# Mutations in a minibinder against the plasmid stabilization protein ParE

Target, ParE: MKPKEWALDISSVALRDYQEILVWTQSQFSSQQARIYAQTIASALQELQGGPDIPGVKWRPELGKKIASLHVARKGYKGRHFVIFNVIENSAVIRVLRLFHDSMDLQRHQLSFDTKDDLVDKKDDAE

Starting binder: MDSFMEILLRLYEERVRRAIRRGRPLTEKARLLYNILVEFAPPEIVKEAKEVLAEFRRARRARQ

A model of the two together, with the target as the first chain:
Amino acid sequence: MKPKEWALDISSVALRDYQEILVWTQSQFSSQQARIYAQTIASALQELQGGPDIPGVKWRPELGKKIASLHVARKGYKGRHFVIFNVIENSAVIRVLRLFHDSMDLQRHQLSFDTKDDLVDKKDDAE
Amino acid sequence: MDSFMEILLRLYEERVRRAIRRGRPLTEKARLLYNILVEFAPPEIVKEAKEVLAEFRRARRARQ
């Protein structure tokens, strides 16, 4: 009865967050450091493919229904970001919403589920 | 278990195939996926992403 693997659904906003973080890291340190940090964030996201019941996940009801966070600094790796995600249990989907710096006040940021690109792509598939 | 960059590559491939099928330009999300992959993914995945873009470009030329 347990799903073996959860799907990751990555919003356009989260992809933009990811790119901006890596470009910033590259400009401040190096391309090598940006690739290392890309893998650090990616490792946290890959752990979520095993489901949201993993160490470090914090449920965030103040941010919305079925919203949780996971800090990317895990297993001794350095990082300063939270993965903010929505858990869709009936289909075993982790929807990645944003990547926020851990200094940010999460409640003051809009967690827009902007799926404009996704809606356009869905209409294209339907036609 | 697929790596995250492999997941991004598959999302990119799906969006490119959709654009080819519909005869449409690539979306902003497709361009974001490509840029992330070519700058930050391992070389094998970068090579695949570039091949997928080349397929798109061939398909665009064929539709003239």

All structures here were modelled, and each binding outcome is a prediction drawn from the modelled interface, not a measurement.

## Step 1: M5D

M5D left computed binding about level with the starting design, which served as the first reference. In the binder's first helix, Met5 had rested against the target's Tyr18, whereas the shorter, charged Asp5 found no steady partner. That hydrophobic contact apparently contributed little, and the reference stayed as it was.

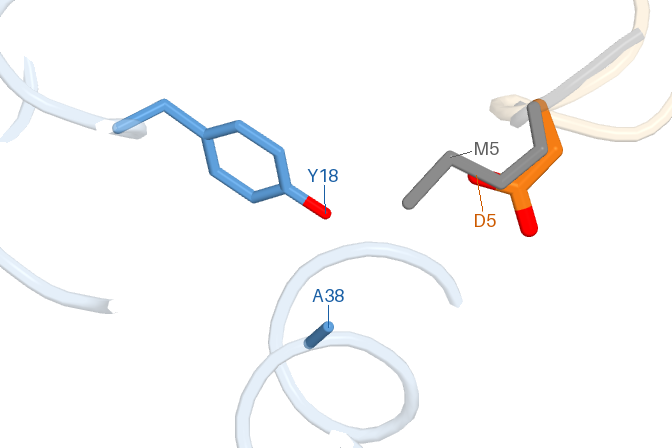
M5D near target Tyr18 and Ala38, with the old side chain in gray, the new one in orange and target residues in blue. These views use one predicted model apiece and draw its polar contacts as dashes; some don't hold up in repeat predictions, and the text doesn't count them.

## Step 2: E28Q and K29H

With E28Q and K29H in the second helix, computed binding went down. Glu28 had formed a salt bridge with target Arg16, which Gln28 only grazed. His29 preserved the lysine's hydrogen bond to the backbone of target Ile10 and its packing against Ser12 and Leu15, but lost the links to target Asp117 and Asp118.

Losing the salt bridges probably outweighed any relief from removing a negative charge beside Asp117, although the two mutations were not separated. Neither was kept.

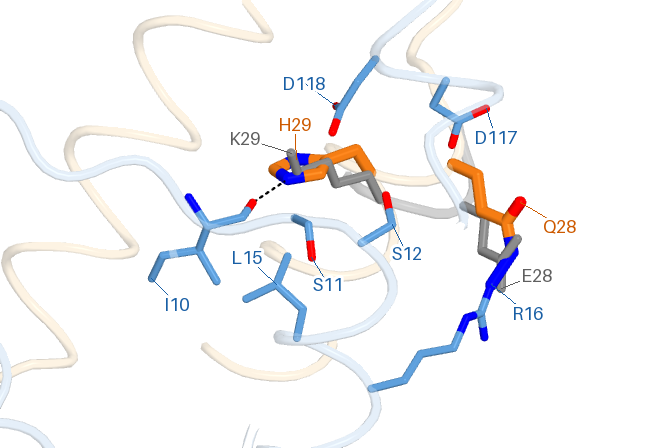
E28Q and K29H with target Ile10, Ser11, Ser12, Leu15, Arg16, Asp117 and Asp118.

## Step 3: R15E

The charge reversal R15E made little difference to computed binding and was not adopted. Arg15, in the first helix, had paired with target Asp121, while Glu15 had no lasting contact. Salt bridges from binder Arg18 to target Asp125 and from binder Lys29 to target Asp118 also disappeared, as binder Leu32 gained packing against target Ser12. Some ion pairs with the target's acidic tail thus seemed dispensable.

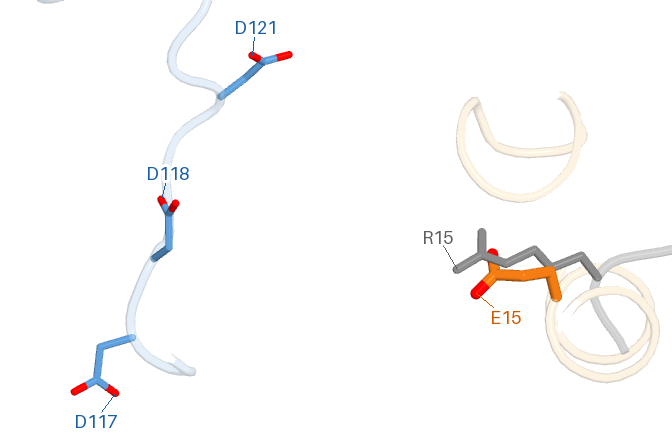
R15E beside target Asp117, Asp118 and Asp121.

## Step 4: R15A and K29F

The variant carrying R15A and K29F was expected to be a much weaker binder and was discarded. It could not be placed reliably on the target, so its contacts were unknown. Since position 15 had tolerated a charge reversal, K29F was the likelier cause: a phenyl ring can supply neither the lysine's hydrogen bond to target Ile10 nor its salt bridge to Asp118.

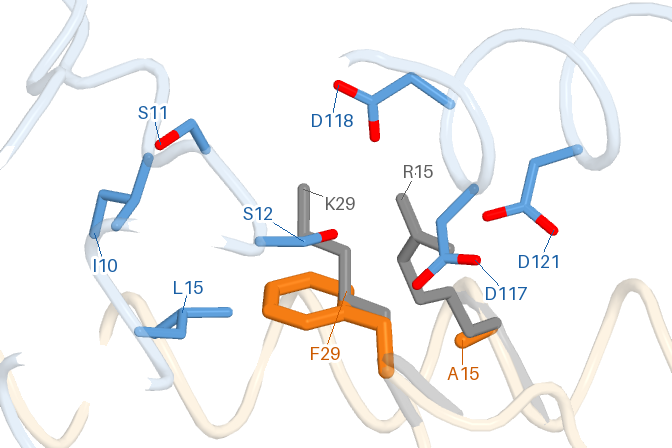
R15A and K29F, superimposed on the earlier design's pose, with target Ile10, Ser11, Ser12, Leu15, Asp117, Asp118 and Asp121.

## Step 5: R15Y and F40E

Computed binding fell steeply with R15Y and F40E, and the reference stood. Phe40, in the second helix, had lain against target Leu22 and Ala34, but Glu40 only brushed Arg35 and Gln39. The binder shifted, and Tyr15 hydrogen-bonded to target Gln19 in place of the old pairing with Asp121. Binder Glu28 lost target Arg16, and binder Lys29 lost Ile10 and Leu15.

A carboxylate suits a nonpolar patch poorly, so F40E plausibly removed an anchor, though Tyr15 may also have favored the shift.

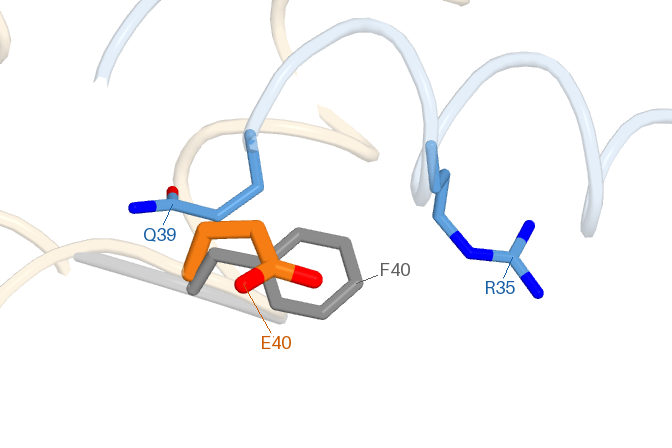
F40E near target Arg35 and Gln39, with the old binder superimposed on the new pose.

## Step 6: R21K and R22Y

Together, R21K and R22Y left computed binding essentially unchanged, and neither was retained. Position 21, late in the first helix, had no steady target contact with either side chain. Arg22 had leaned on target Asp124 and Glu127, whereas Tyr22 scarcely reached Asp124, suggesting that this packing was of minor value.

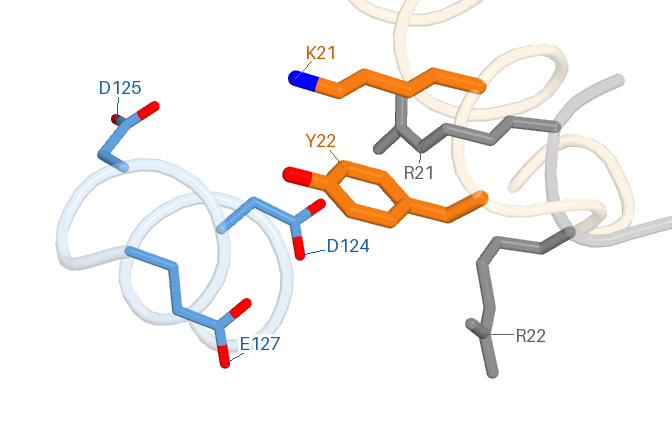
R21K and R22Y with target Asp124, Asp125 and Glu127.

## Step 7: M1T and E39N

With M1T and E39N, computed binding went up, and this variant became the reference. At the binder's N terminus, Met1 had touched target Glu5 and Gln49, and Thr1 kept only Glu5. In the second helix, Glu39 had skimmed target Val23, Gln26 and Arg35, and Asn39 skimmed only Arg35. These contacts did not explain the gain, and neither mutation could be credited alone.

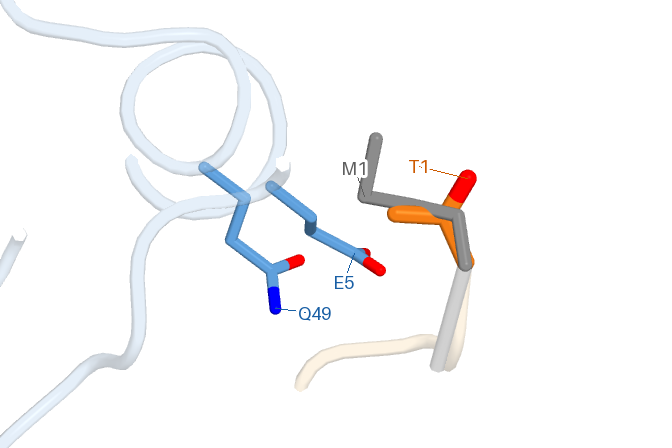
M1T beside target Glu5 and Gln49.

## Step 8: R15H

R15H was expected to bind about as well as the new reference and was not carried forward. His15 gave up the salt bridge to target Asp121. Elsewhere, binder Phe4 gained a backbone hydrogen bond to target Gln46, and binder Leu32 reached target Leu15. As in step 3, the arginine appeared replaceable.

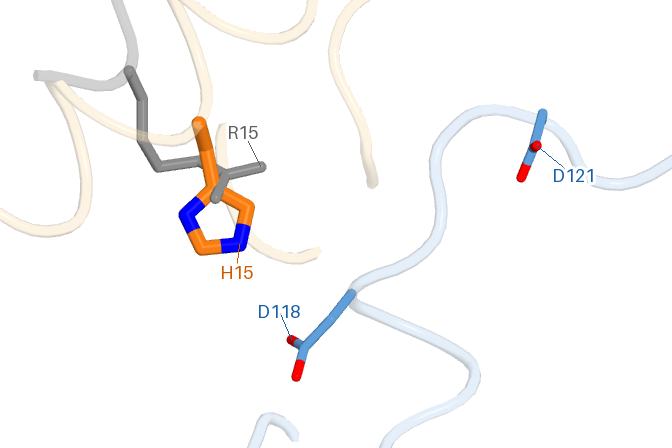
R15H near target Asp118 and Asp121.

## Step 9: E28D and I36L

E28D and I36L sent computed binding sharply down, so both were dropped. Asp28, one methylene shorter than glutamate, no longer paired with target Arg16. Leu36 met the same target residues as Ile36, namely Leu15, Tyr18 and Gln19, while binder Thr1 and Met5 lost their contacts with target Glu5 and Tyr18, respectively.

The broken salt bridge offered the simplest explanation, consistent with step 2, but leucine's different branching might also have fitted less well.

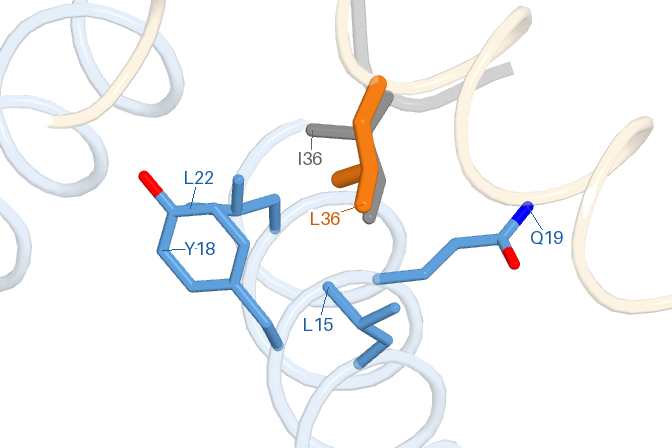
I36L among target Leu15, Tyr18, Gln19 and Leu22.

## Step 10: N39S

A weaker binder was predicted for N39S, so Asn39 stayed. Serine lost the asparagine's glancing contact with target Arg35, and binder Thr1 came away from target Glu5. Position 39 evidently mattered, although such small contact changes did not show why.

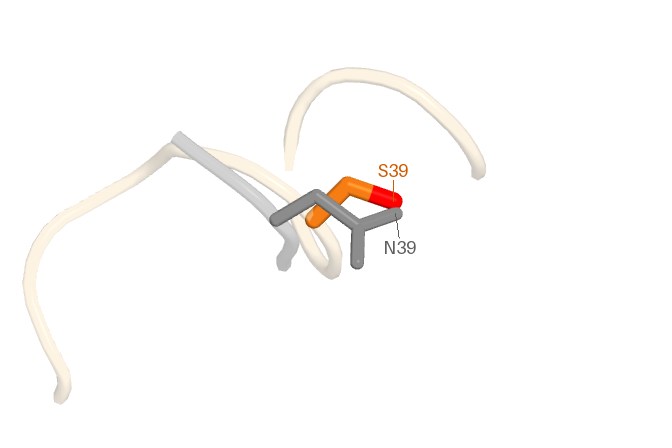
N39S, with no target residue close enough to draw.

## Step 11: R22E and L32F

Combining R22E with L32F lowered computed binding greatly, and the pair was rejected. In the reference, Arg22 had hydrogen-bonded to the backbone of target Glu127, whereas Glu22 had no stable partner. Phe32, in the second helix, lay against target Arg16 and Gln19 as leucine had, but the binder moved and its Arg15 lost the salt bridge to target Asp121.

Step 6 had shown that Arg22 could be replaced. Repulsion between Glu22 and the acidic tail, the added bulk of Phe32, or both might therefore have been responsible.

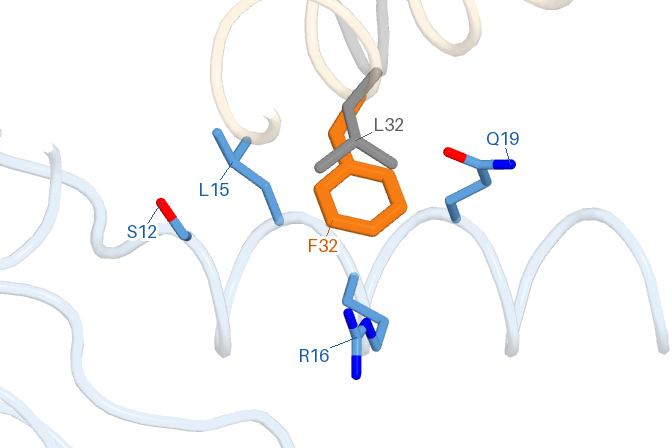
L32F with target Ser12, Leu15, Arg16 and Gln19.

## Step 12: V46A

The V46A variant was expected to be a stronger binder and took over as the reference. Neither valine nor alanine at this third-helix position made steady contact with the target, but binder Phe40 gained packing against target Gln26. The effect was presumably indirect, perhaps because the smaller, helix-favoring alanine let the binder's helices settle differently.

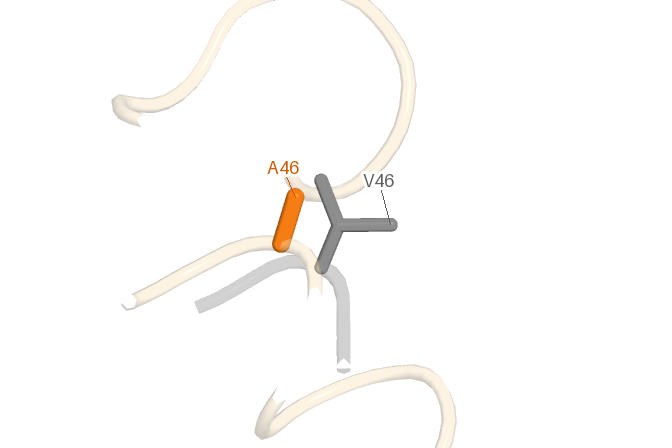
V46A, which has no target residue within drawing distance.

## Step 13: R24K

Computed binding held roughly steady with R24K, which was not kept. In the reference, Arg24, in the loop between the first two helices, had no persistent target contact, and lysine made none either. The contact between binder Phe40 and target Gln26 vanished without evident cost, which argued against it as the sole explanation for step 12.

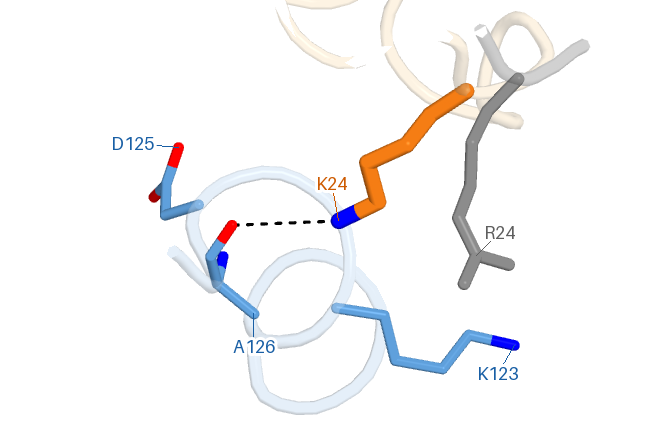
R24K near target Lys123, Asp125 and Ala126.

## Step 14: F4D

F4D raised computed binding and was incorporated into the reference. Phe4, early in the first helix, had packed against target Leu8, Ile10, Tyr18, Ala42, Leu45 and Gln46. In a shifted pose, Asp4 instead sat against target Ala42 and Ser43 and hydrogen-bonded to Tyr77. Binder Met5 moved from target Tyr18 to Ala38 and Gln39, and binder Ile7 reached target Leu8.

Replacing a well-packed ring with a charge is usually costly. Here the new pose seemed to give aspartate a polar partner while neighboring nonpolar side chains took over the packing.

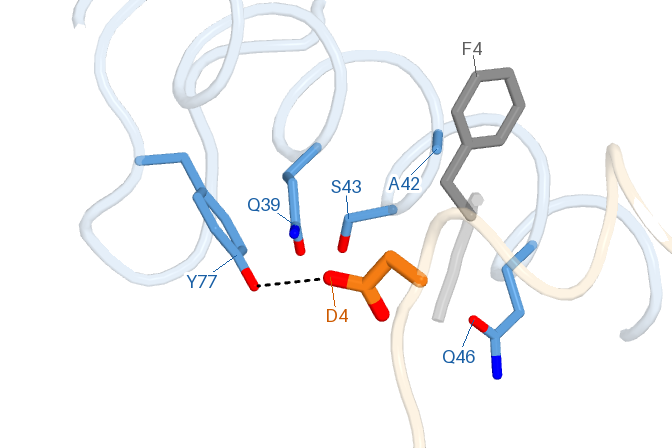
F4D with target Gln39, Ala42, Ser43, Gln46 and Tyr77, the old binder being overlaid on the new pose.

## Step 15: Y12F

No appreciable change in computed binding followed Y12F, and Tyr12 remained. Neither ring at this first-helix position engaged the target steadily, so the hydroxyl group appeared to matter little to the interface.

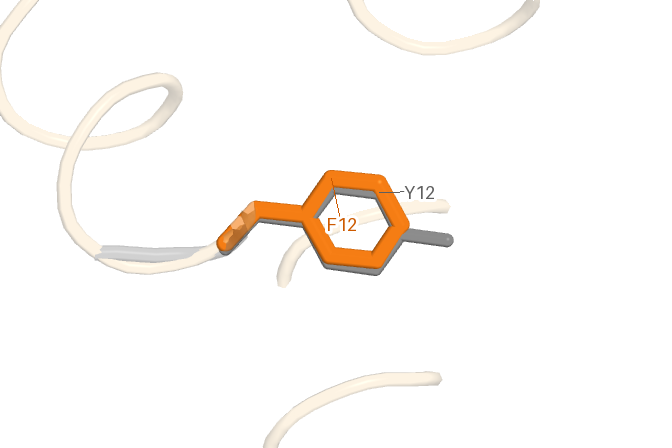
Y12F, with no target residue near enough to be shown.

## Step 16: D4K and M5Y

The variant with D4K and M5Y was predicted to bind much like the reference and did not replace it. Lys4 lay against target Gln39, Ser43 and Tyr77, without the aspartate's hydrogen bond. Tyr5 kept the methionine's packing against target Gln39 and Ala42, lost Ala38, and hydrogen-bonded to the Gln39 backbone.

Binder Ser3 and Ile7 gained backbone hydrogen bonds to target Gln46, and binder Arg10 paired with target Glu5, but binder Phe40 lost target Val23 and Gln26. Gains and losses may have cancelled, and beside Tyr5, at least, position 4 did not need a negative charge.

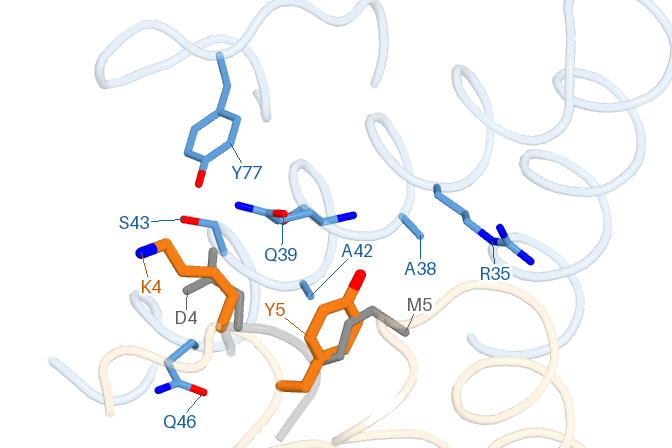
D4K and M5Y with target Arg35, Ala38, Gln39, Ala42, Ser43, Gln46 and Tyr77.

## The design with M1T, F4D, E39N and V46A

The reference from step 14 was the best design overall and was expected to be a far stronger binder than the start.

Final binder: TDSDMEILLRLYEERVRRAIRRGRPLTEKARLLYNILVNFAPPEIAKEAKEVLAEFRRARRARQ

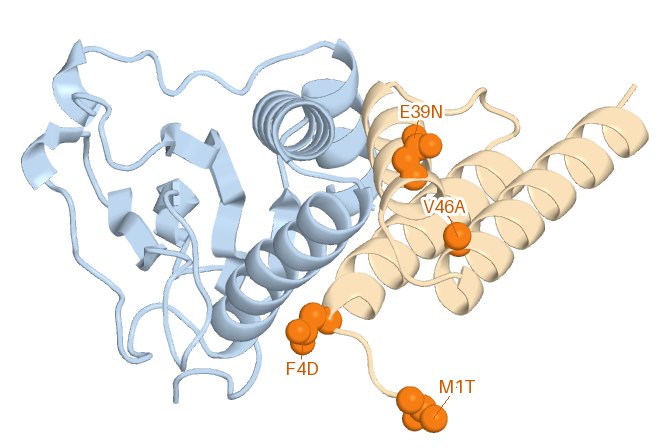
The final complex, with the target in pale blue, the binder in pale orange and the side chains changed by M1T, F4D, E39N and V46A as orange spheres.

## What ParE wants from a binder

The predictions favored a nonpolar face on the second helix, with binder Leu32, Leu33, Ile36 and Phe40 covering the target helix from Ser12 to Gln26. Beside it, they favored Glu28, long enough to reach target Arg16, and Lys29, which finally engaged target Asp9, Asp118, Asp121 and the Ile10 backbone. Every variant altered at position 28, 29, 32, 36 or 40 lost computed binding, although each carried two mutations.

On the first helix, the models preferred a polar residue at position 4 near target Tyr77, with binder Met5, Ile7, Leu8 and Leu11 providing the packing. Binder Arg15, Arg18 and Arg22 complemented the acidic tail, though Arg15 and Arg22 tolerated some replacements. Away from the main contacts, Asn39 fared better than serine and Ala46 better than valine.

Within the limits of paired mutations, the predictions argued against shortening or neutralizing Glu28, placing a ring at position 29 or 32, changing the branching at 36, and introducing an acid at 22 or 40.